# A minibinder on a nucleotidyltransferase domain

The starting design, a helical minibinder of 75 residues, lay with its first helix across the strands and a neighboring helix of its target, a nucleotidyltransferase domain-containing protein from Actinomycetota. All structures and binding changes here were computed, not measured.

Target sequence: MRRIKSSGSAKIISLDTKALREELEKMAGQLADQRDEVKAVYLIGSLARGDHTGFSDADILIILRDSDLNPIERIRTYIPYFDLPVGVDLLVYCDDEFNEILAQGNPMVEKMIRERQQLA

Starting binder: NEEELEKLRRGYRDFLKSVMIYEMIKGGIPASEIDPEEIRKAVLKDPEFKKYYNEHREWFIEDMASIIEELKAEQ

Structure prediction before any mutation:
Amino acid sequence: MRRIKSSGSAKIISLDTKALREELEKMAGQLADQRDEVKAVYLIGSLARGDHTGFSDADILIILRDSDLNPIERIRTYIPYFDLPVGVDLLVYCDDEFNEILAQGNPMVEKMIRERQQLA
Amino acid sequence: NEEELEKLRRGYRDFLKSVMIYEMIKGGIPASEIDPEEIRKAVLKDPEFKKYYNEHREWFIEDMASIIEELKAEQ
């Protein structure tokens, strides 16, 4: 959750990581409660690493047990669960699909595995 | 009103960026190799995005370019 300071230099936005993390955990929990296909929800990227700035996006990884949706339909389906004052990057994979990309040695996926923090 | 329009634009921008990241991972390609026309074709398969594109074509063009530059800077 972004913290807006009321000083004379309006629009200075400092990122309150603890409050944002708590809000993300709440949203991820609601998603997992409402959607049985959701296996896990992770925070990734700069917020997970702790090297974020006040303008950093929230990078969210959703792992599904299975899905009949194509990747675009998945993003459409799940992005409304994350209504935040910061930008949201959403990645949605079925578990076997994600494991196949990891087995291929994709460096972006390897980085996600190392940095991910489970939200739900 | 203007606040509702900003929220609308931000939501579609988030969607668009998420699609681009997906395509980068799928293709194993850097942001500099993203083909904007292929991204456009992909998102226009979604009927809600197609409506948005037809109503706010200039926003789409600006946000497409902005996201690509953002992704290049992250690499």

Each round tested one substitution against the working design, the best one so far.

## Helix 1 across the target's strands

Round 1 tested K17Y. Binder K17 had formed salt bridges with target D57 and D89. The substitution was expected to hurt badly, and the variant could not be placed reliably on the target. Tyrosine probably failed to replace the positive charge between these carboxylates.

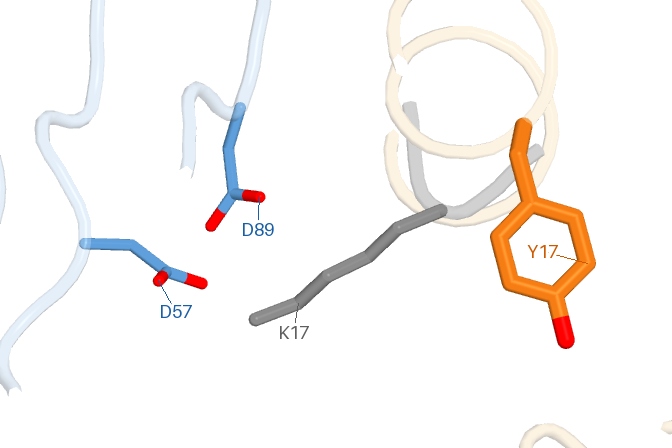
K17Y overlaid on the earlier pose near target D57 and D89, with the old side chain gray, the new one orange and target residues blue. Throughout, dashed lines are the polar contacts of just the one model drawn; some don't hold up in repeat predictions, and the text doesn't count them.

In round 2, I21Y replaced an isoleucine resting against target D89 and L91. This was expected to hurt. Y21 kept L91 but lost D89, suggesting that the ring fitted poorly, although binder Y22 gained a hydrogen bond to target E97.

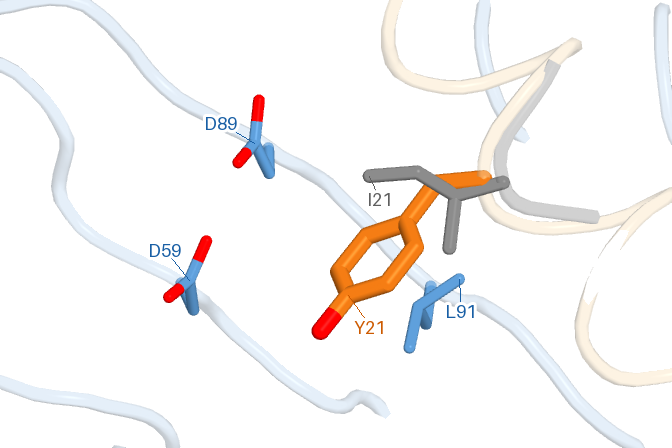
I21Y with target D59, D89 and L91.

Round 3 shortened the same isoleucine with I21V. Predicted binding hardly changed. Valine still reached target D89 and L91, apparently enough at this site, though binder K17 lost its salt bridge to D89.

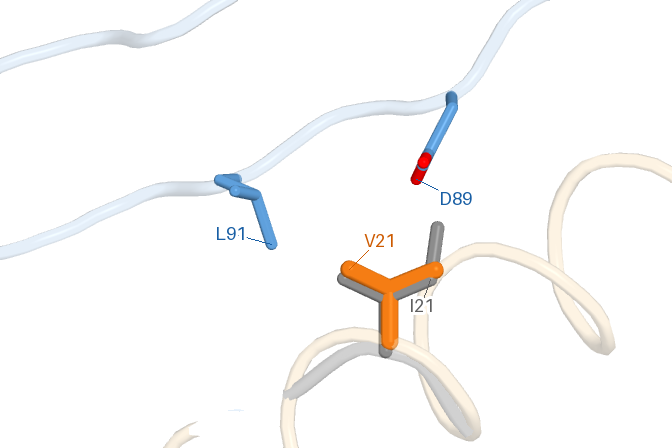
I21V with target D89 and L91.

## The hydrophobic patches on either side

Round 4 tried I25L. Binder I25 had touched target L91 and M108 and made a backbone hydrogen bond to N106. Leucine was expected to hurt. It met target Y93, M108 and V109 but lost the N106 bond, while binder S18 and I21 also lost packing. Moving the side-chain branch outward may have shifted the helix.

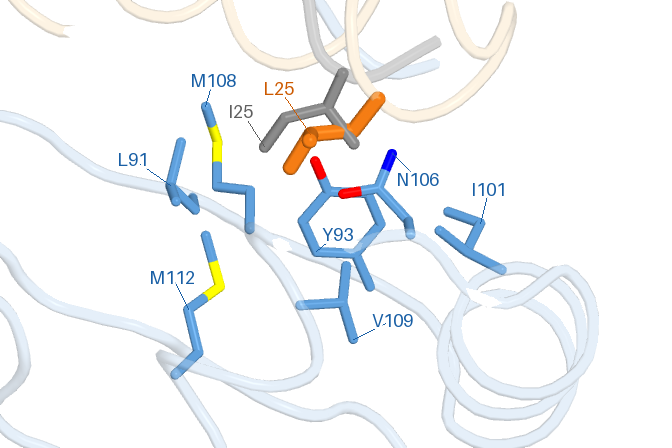
I25L amid target L91, Y93, N106, M108 and V109.

F15E, in round 5, replaced a ring lying against I72, I75 and R76 of the target helix. It was expected to make little difference. E15 gave up the isoleucines but formed a salt bridge with R76, which may have compensated. Elsewhere, binder Y22 gained hydrogen bonds, while K7 lost its salt bridge and D14 its hydrogen bond.

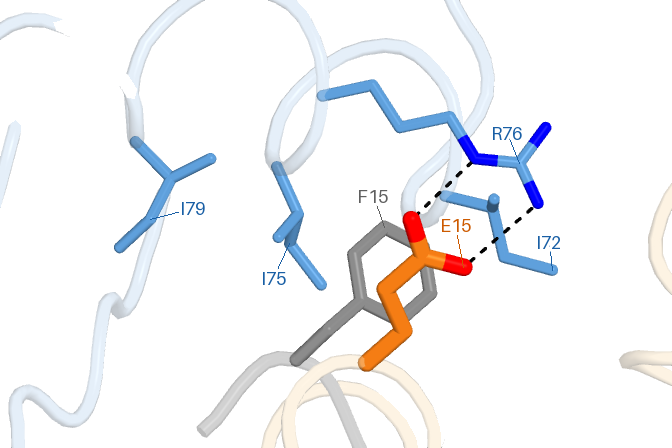
F15E beside target I72, I75, R76 and I79.

Round 6 tested I21A, at the binder's contact with target D89 and L91. The prediction was that it would hurt. Alanine only grazed L91. Together with the tyrosine and valine results, this suggested a site suited to a medium-sized, branched side chain.

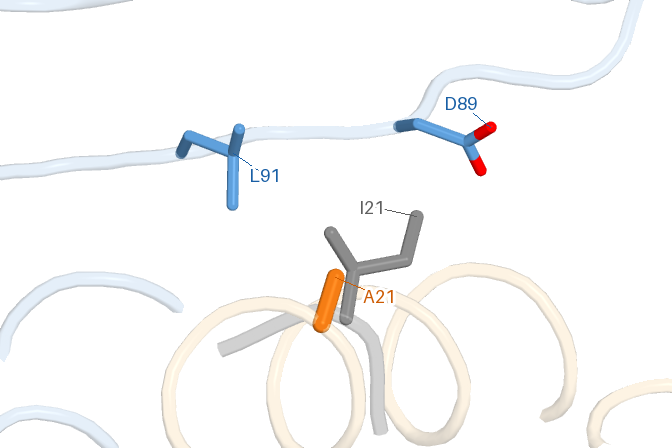
I21A with target D89 and L91.

In round 7, K17V replaced the lysine paired with target D57 and D89. It was expected to hurt severely. No dependable binding arrangement emerged; as with tyrosine, the missing charge was the likely cause.

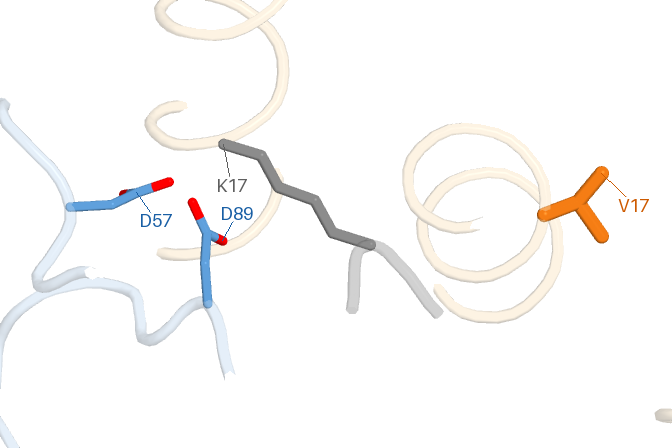
K17V overlaid on the earlier pose near target D57 and D89.

Round 8 introduced I25Q where isoleucine met target L91, M108 and N106. This was expected to hurt greatly, and the model left the binder's position uncertain. A polar amide was probably ill suited to this largely hydrophobic patch.

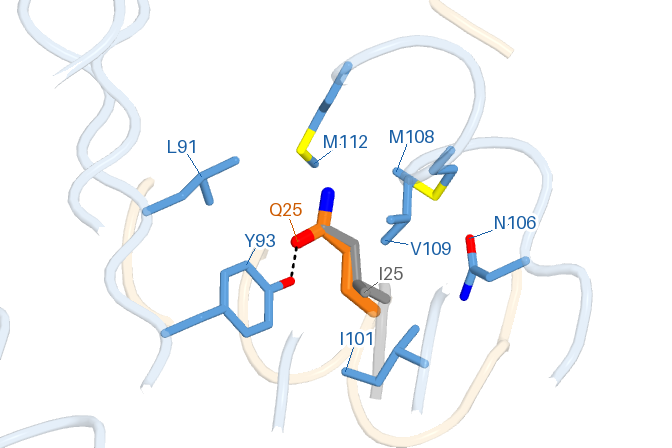
I25Q near target L91, Y93, N106 and M108.

Round 9 reversed a charge with K26D, at a helix 1 lysine that had no consistent target contact. The substitution was expected to help and entered the working design. Aspartate made no consistent contact either, so the contacts did not explain the gain.

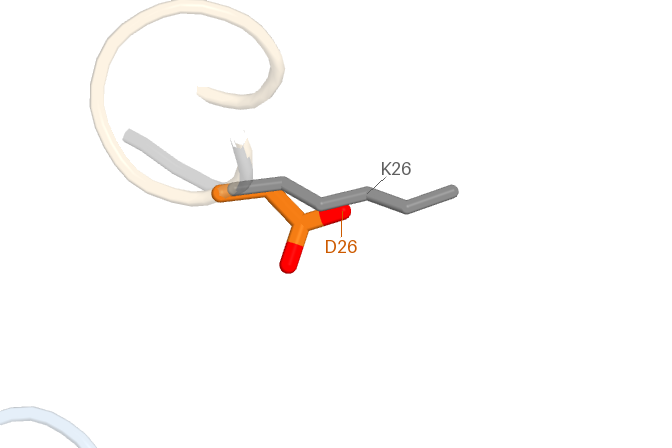
K26D, with no target residue close enough to be drawn.

With D26 in place, round 10 tested F15L at the ring touching target I72, I75 and R76. A large loss of binding was predicted. L15 kept only I75, and binder D46 now touched I72. Leucine seemed to offer neither the ring's coverage nor glutamate's compensating salt bridge.

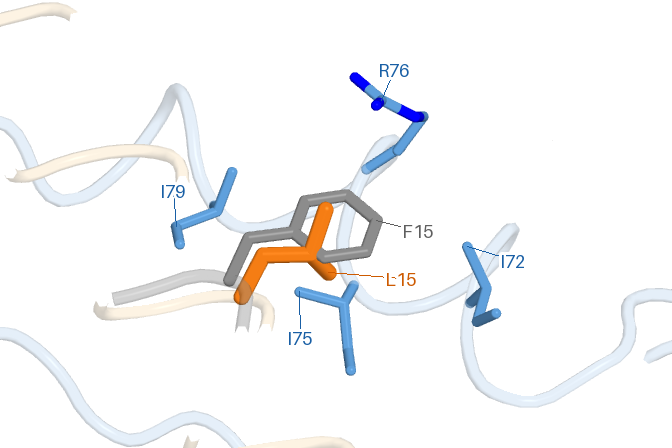
F15L beside target I72, I75, R76 and I79.

Round 11 repeated I25L in the updated working design, where I25 touched target L91, I101, M108 and M112 and bonded to N106. This time it was expected to hurt badly. Leucine exchanged I101 for Y93 and again lost the N106 bond, which may have mattered more than the packing it kept.

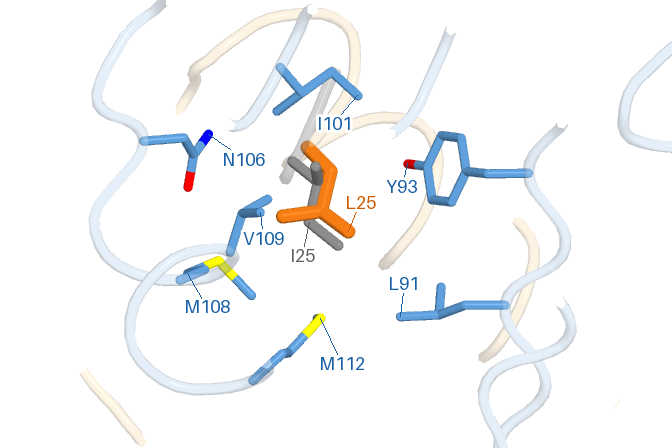
I25L amid target L91, Y93, I101, N106, M108 and M112.

F15T followed in round 12, again removing the ring from target I72, I75 and R76. It was expected to hurt. Threonine reached only I75, while binder V43 and D46 met I72. Lost coverage was again the likely cause, though the contacts did not show why leucine had fared worse.

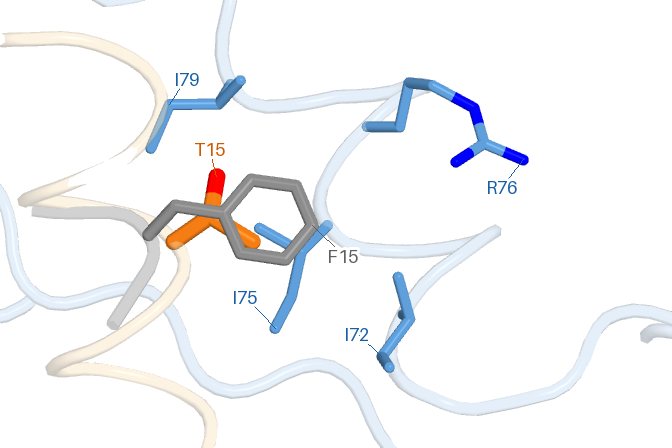
F15T beside target I72, I75, R76 and I79.

## The acidic patch and the neighboring strand

Round 13 tested E70Q in helix 4, where the binder's glutamate sat near the like-charged target D57. The expected effect was negligible. Q70 formed a hydrogen bond with D57, but the original repulsion had perhaps cost little.

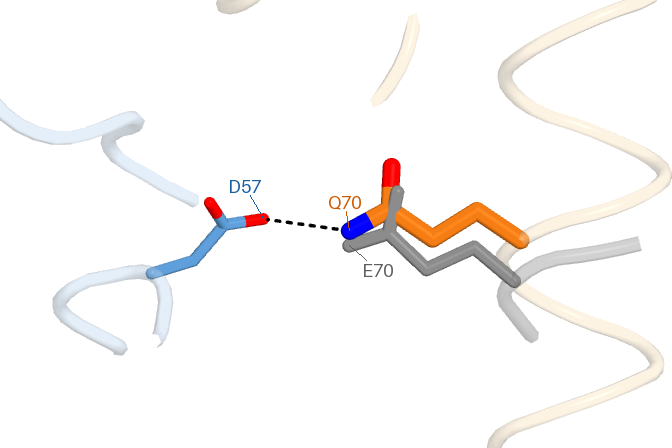
E70Q near target D57.

In round 14, S18T added a methyl group to a serine that touched target I75 and L90 and hydrogen-bonded to the L90 backbone. It was expected to hurt substantially. T18 kept I75 but lost L90 and the bond, and binder V19 lost target I72. The methyl probably crowded a closely fitted spot.

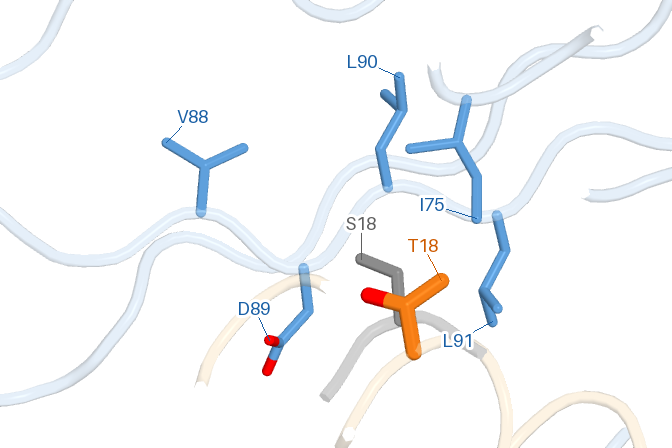
S18T with target I75 and strand residues V88 to L91.

## Along the length of helix 1

Round 15 tried I25V, trimming the isoleucine that contacted target L91, I101, M108, M112 and N106. Valine was expected to help, and it joined D26 in the working design. V25 lay against Y93, M108 and M112 and preserved the backbone bond to N106. Like isoleucine, it branches at the β-carbon, a shape that may have allowed this bond with less bulk.

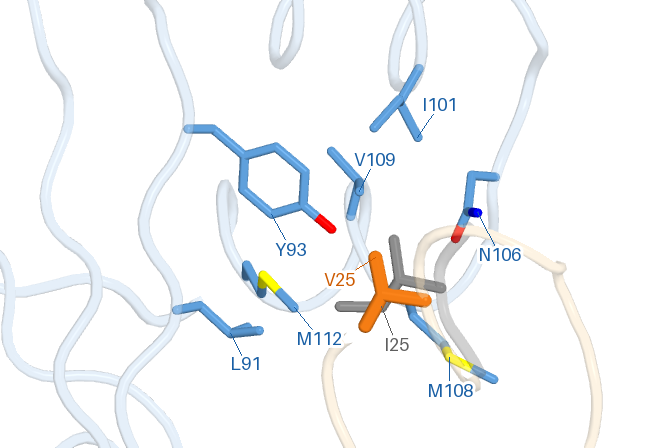
I25V amid target Y93, N106, M108 and M112.

Round 16 tested D26A, at an aspartate that now just brushed target Y93 and I101. Alanine was expected to hurt sharply. It retained only a faint contact with I101. Aspartate had now outperformed both lysine and alanine, hinting at a role for negative charge, but such light contacts could not explain it.

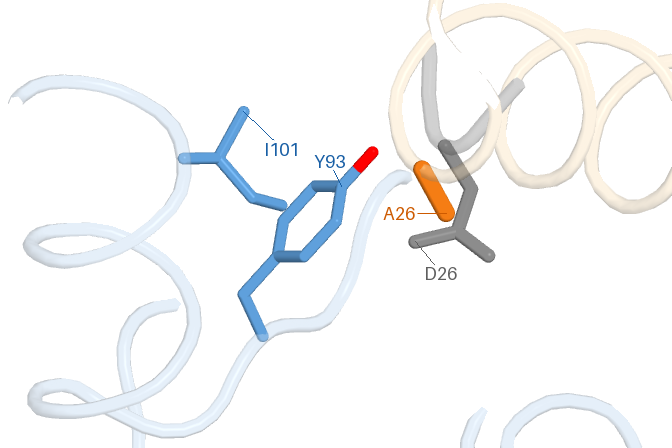
D26A near target Y93 and I101.

K17Y was tried again in round 17, with the lysine still bridging target D57 and D89. Once more it was expected to hurt badly, and no trustworthy placement resulted. The improvements elsewhere apparently could not make up for the lost charge.

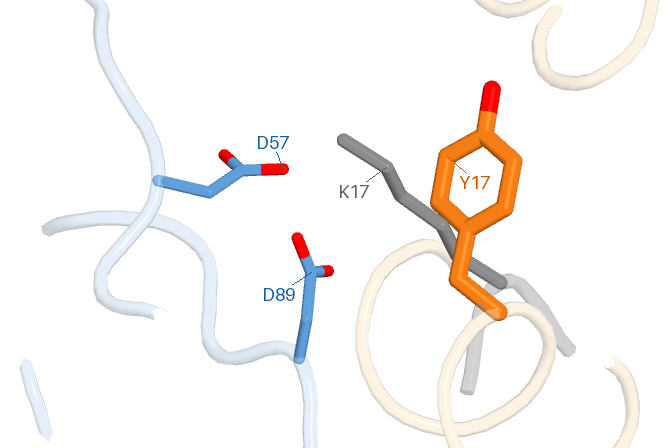
K17Y overlaid on the earlier pose beside target D57 and D89.

Round 18 tested R10K, at an arginine that only skimmed target L84. Lysine was expected to help and was kept. K10 hydrogen-bonded to the backbone of target L84 and V86 and rested against P85. Its compact ammonium group probably suited this loop's carbonyls better than the broad guanidinium had.

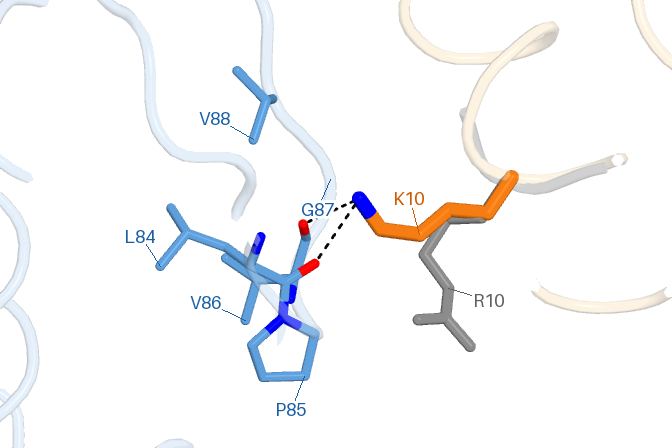
R10K beside the target's L84, P85, V86, G87 and V88.

## What this target wants from a binder

The best design carried R10K + I25V + K26D. It was predicted to bind far better than the starting design, with a confidently modelled interface.

Final binder: NEEELEKLRKGYRDFLKSVMIYEMVDGGIPASEIDPEEIRKAVLKDPEFKKYYNEHREWFIEDMASIIEELKAEQ

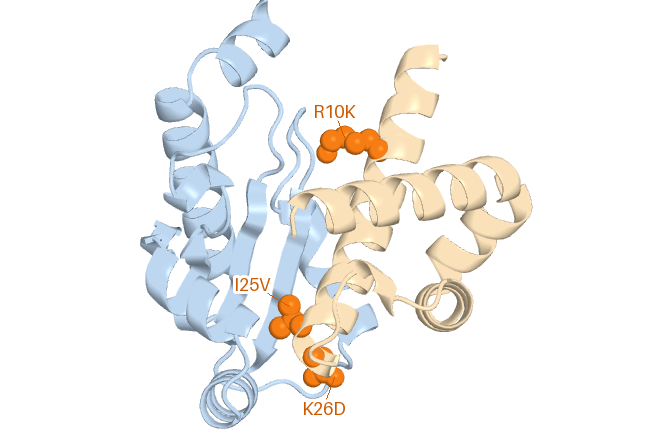
The final complex, with the target pale blue, the binder pale orange and the side chains changed by R10K + I25V + K26D as orange spheres.

The predictions favored an interface carried by helix 1. Binder position 17 needed lysine's positive charge against target D57 and D89, and position 18 a small serine bonded to the L90 backbone. They favored lysine at 10 for the target loop, isoleucine or valine at 21 over target L91, and valine at 25 near target M108 and N106. Position 15 accepted phenylalanine across the target helix or glutamate paired with its R76. Aspartate was preferred at 26, for reasons that remained unclear.

Binder D14, V19, Y22 and M24 also lined the interface, and D46 and E48 paired with target R76, but none was varied. The predictions argued against uncharged residues at 17, threonine at 18, tyrosine or alanine at 21, leucine or glutamine at 25, leucine or threonine at 15, and alanine at 26.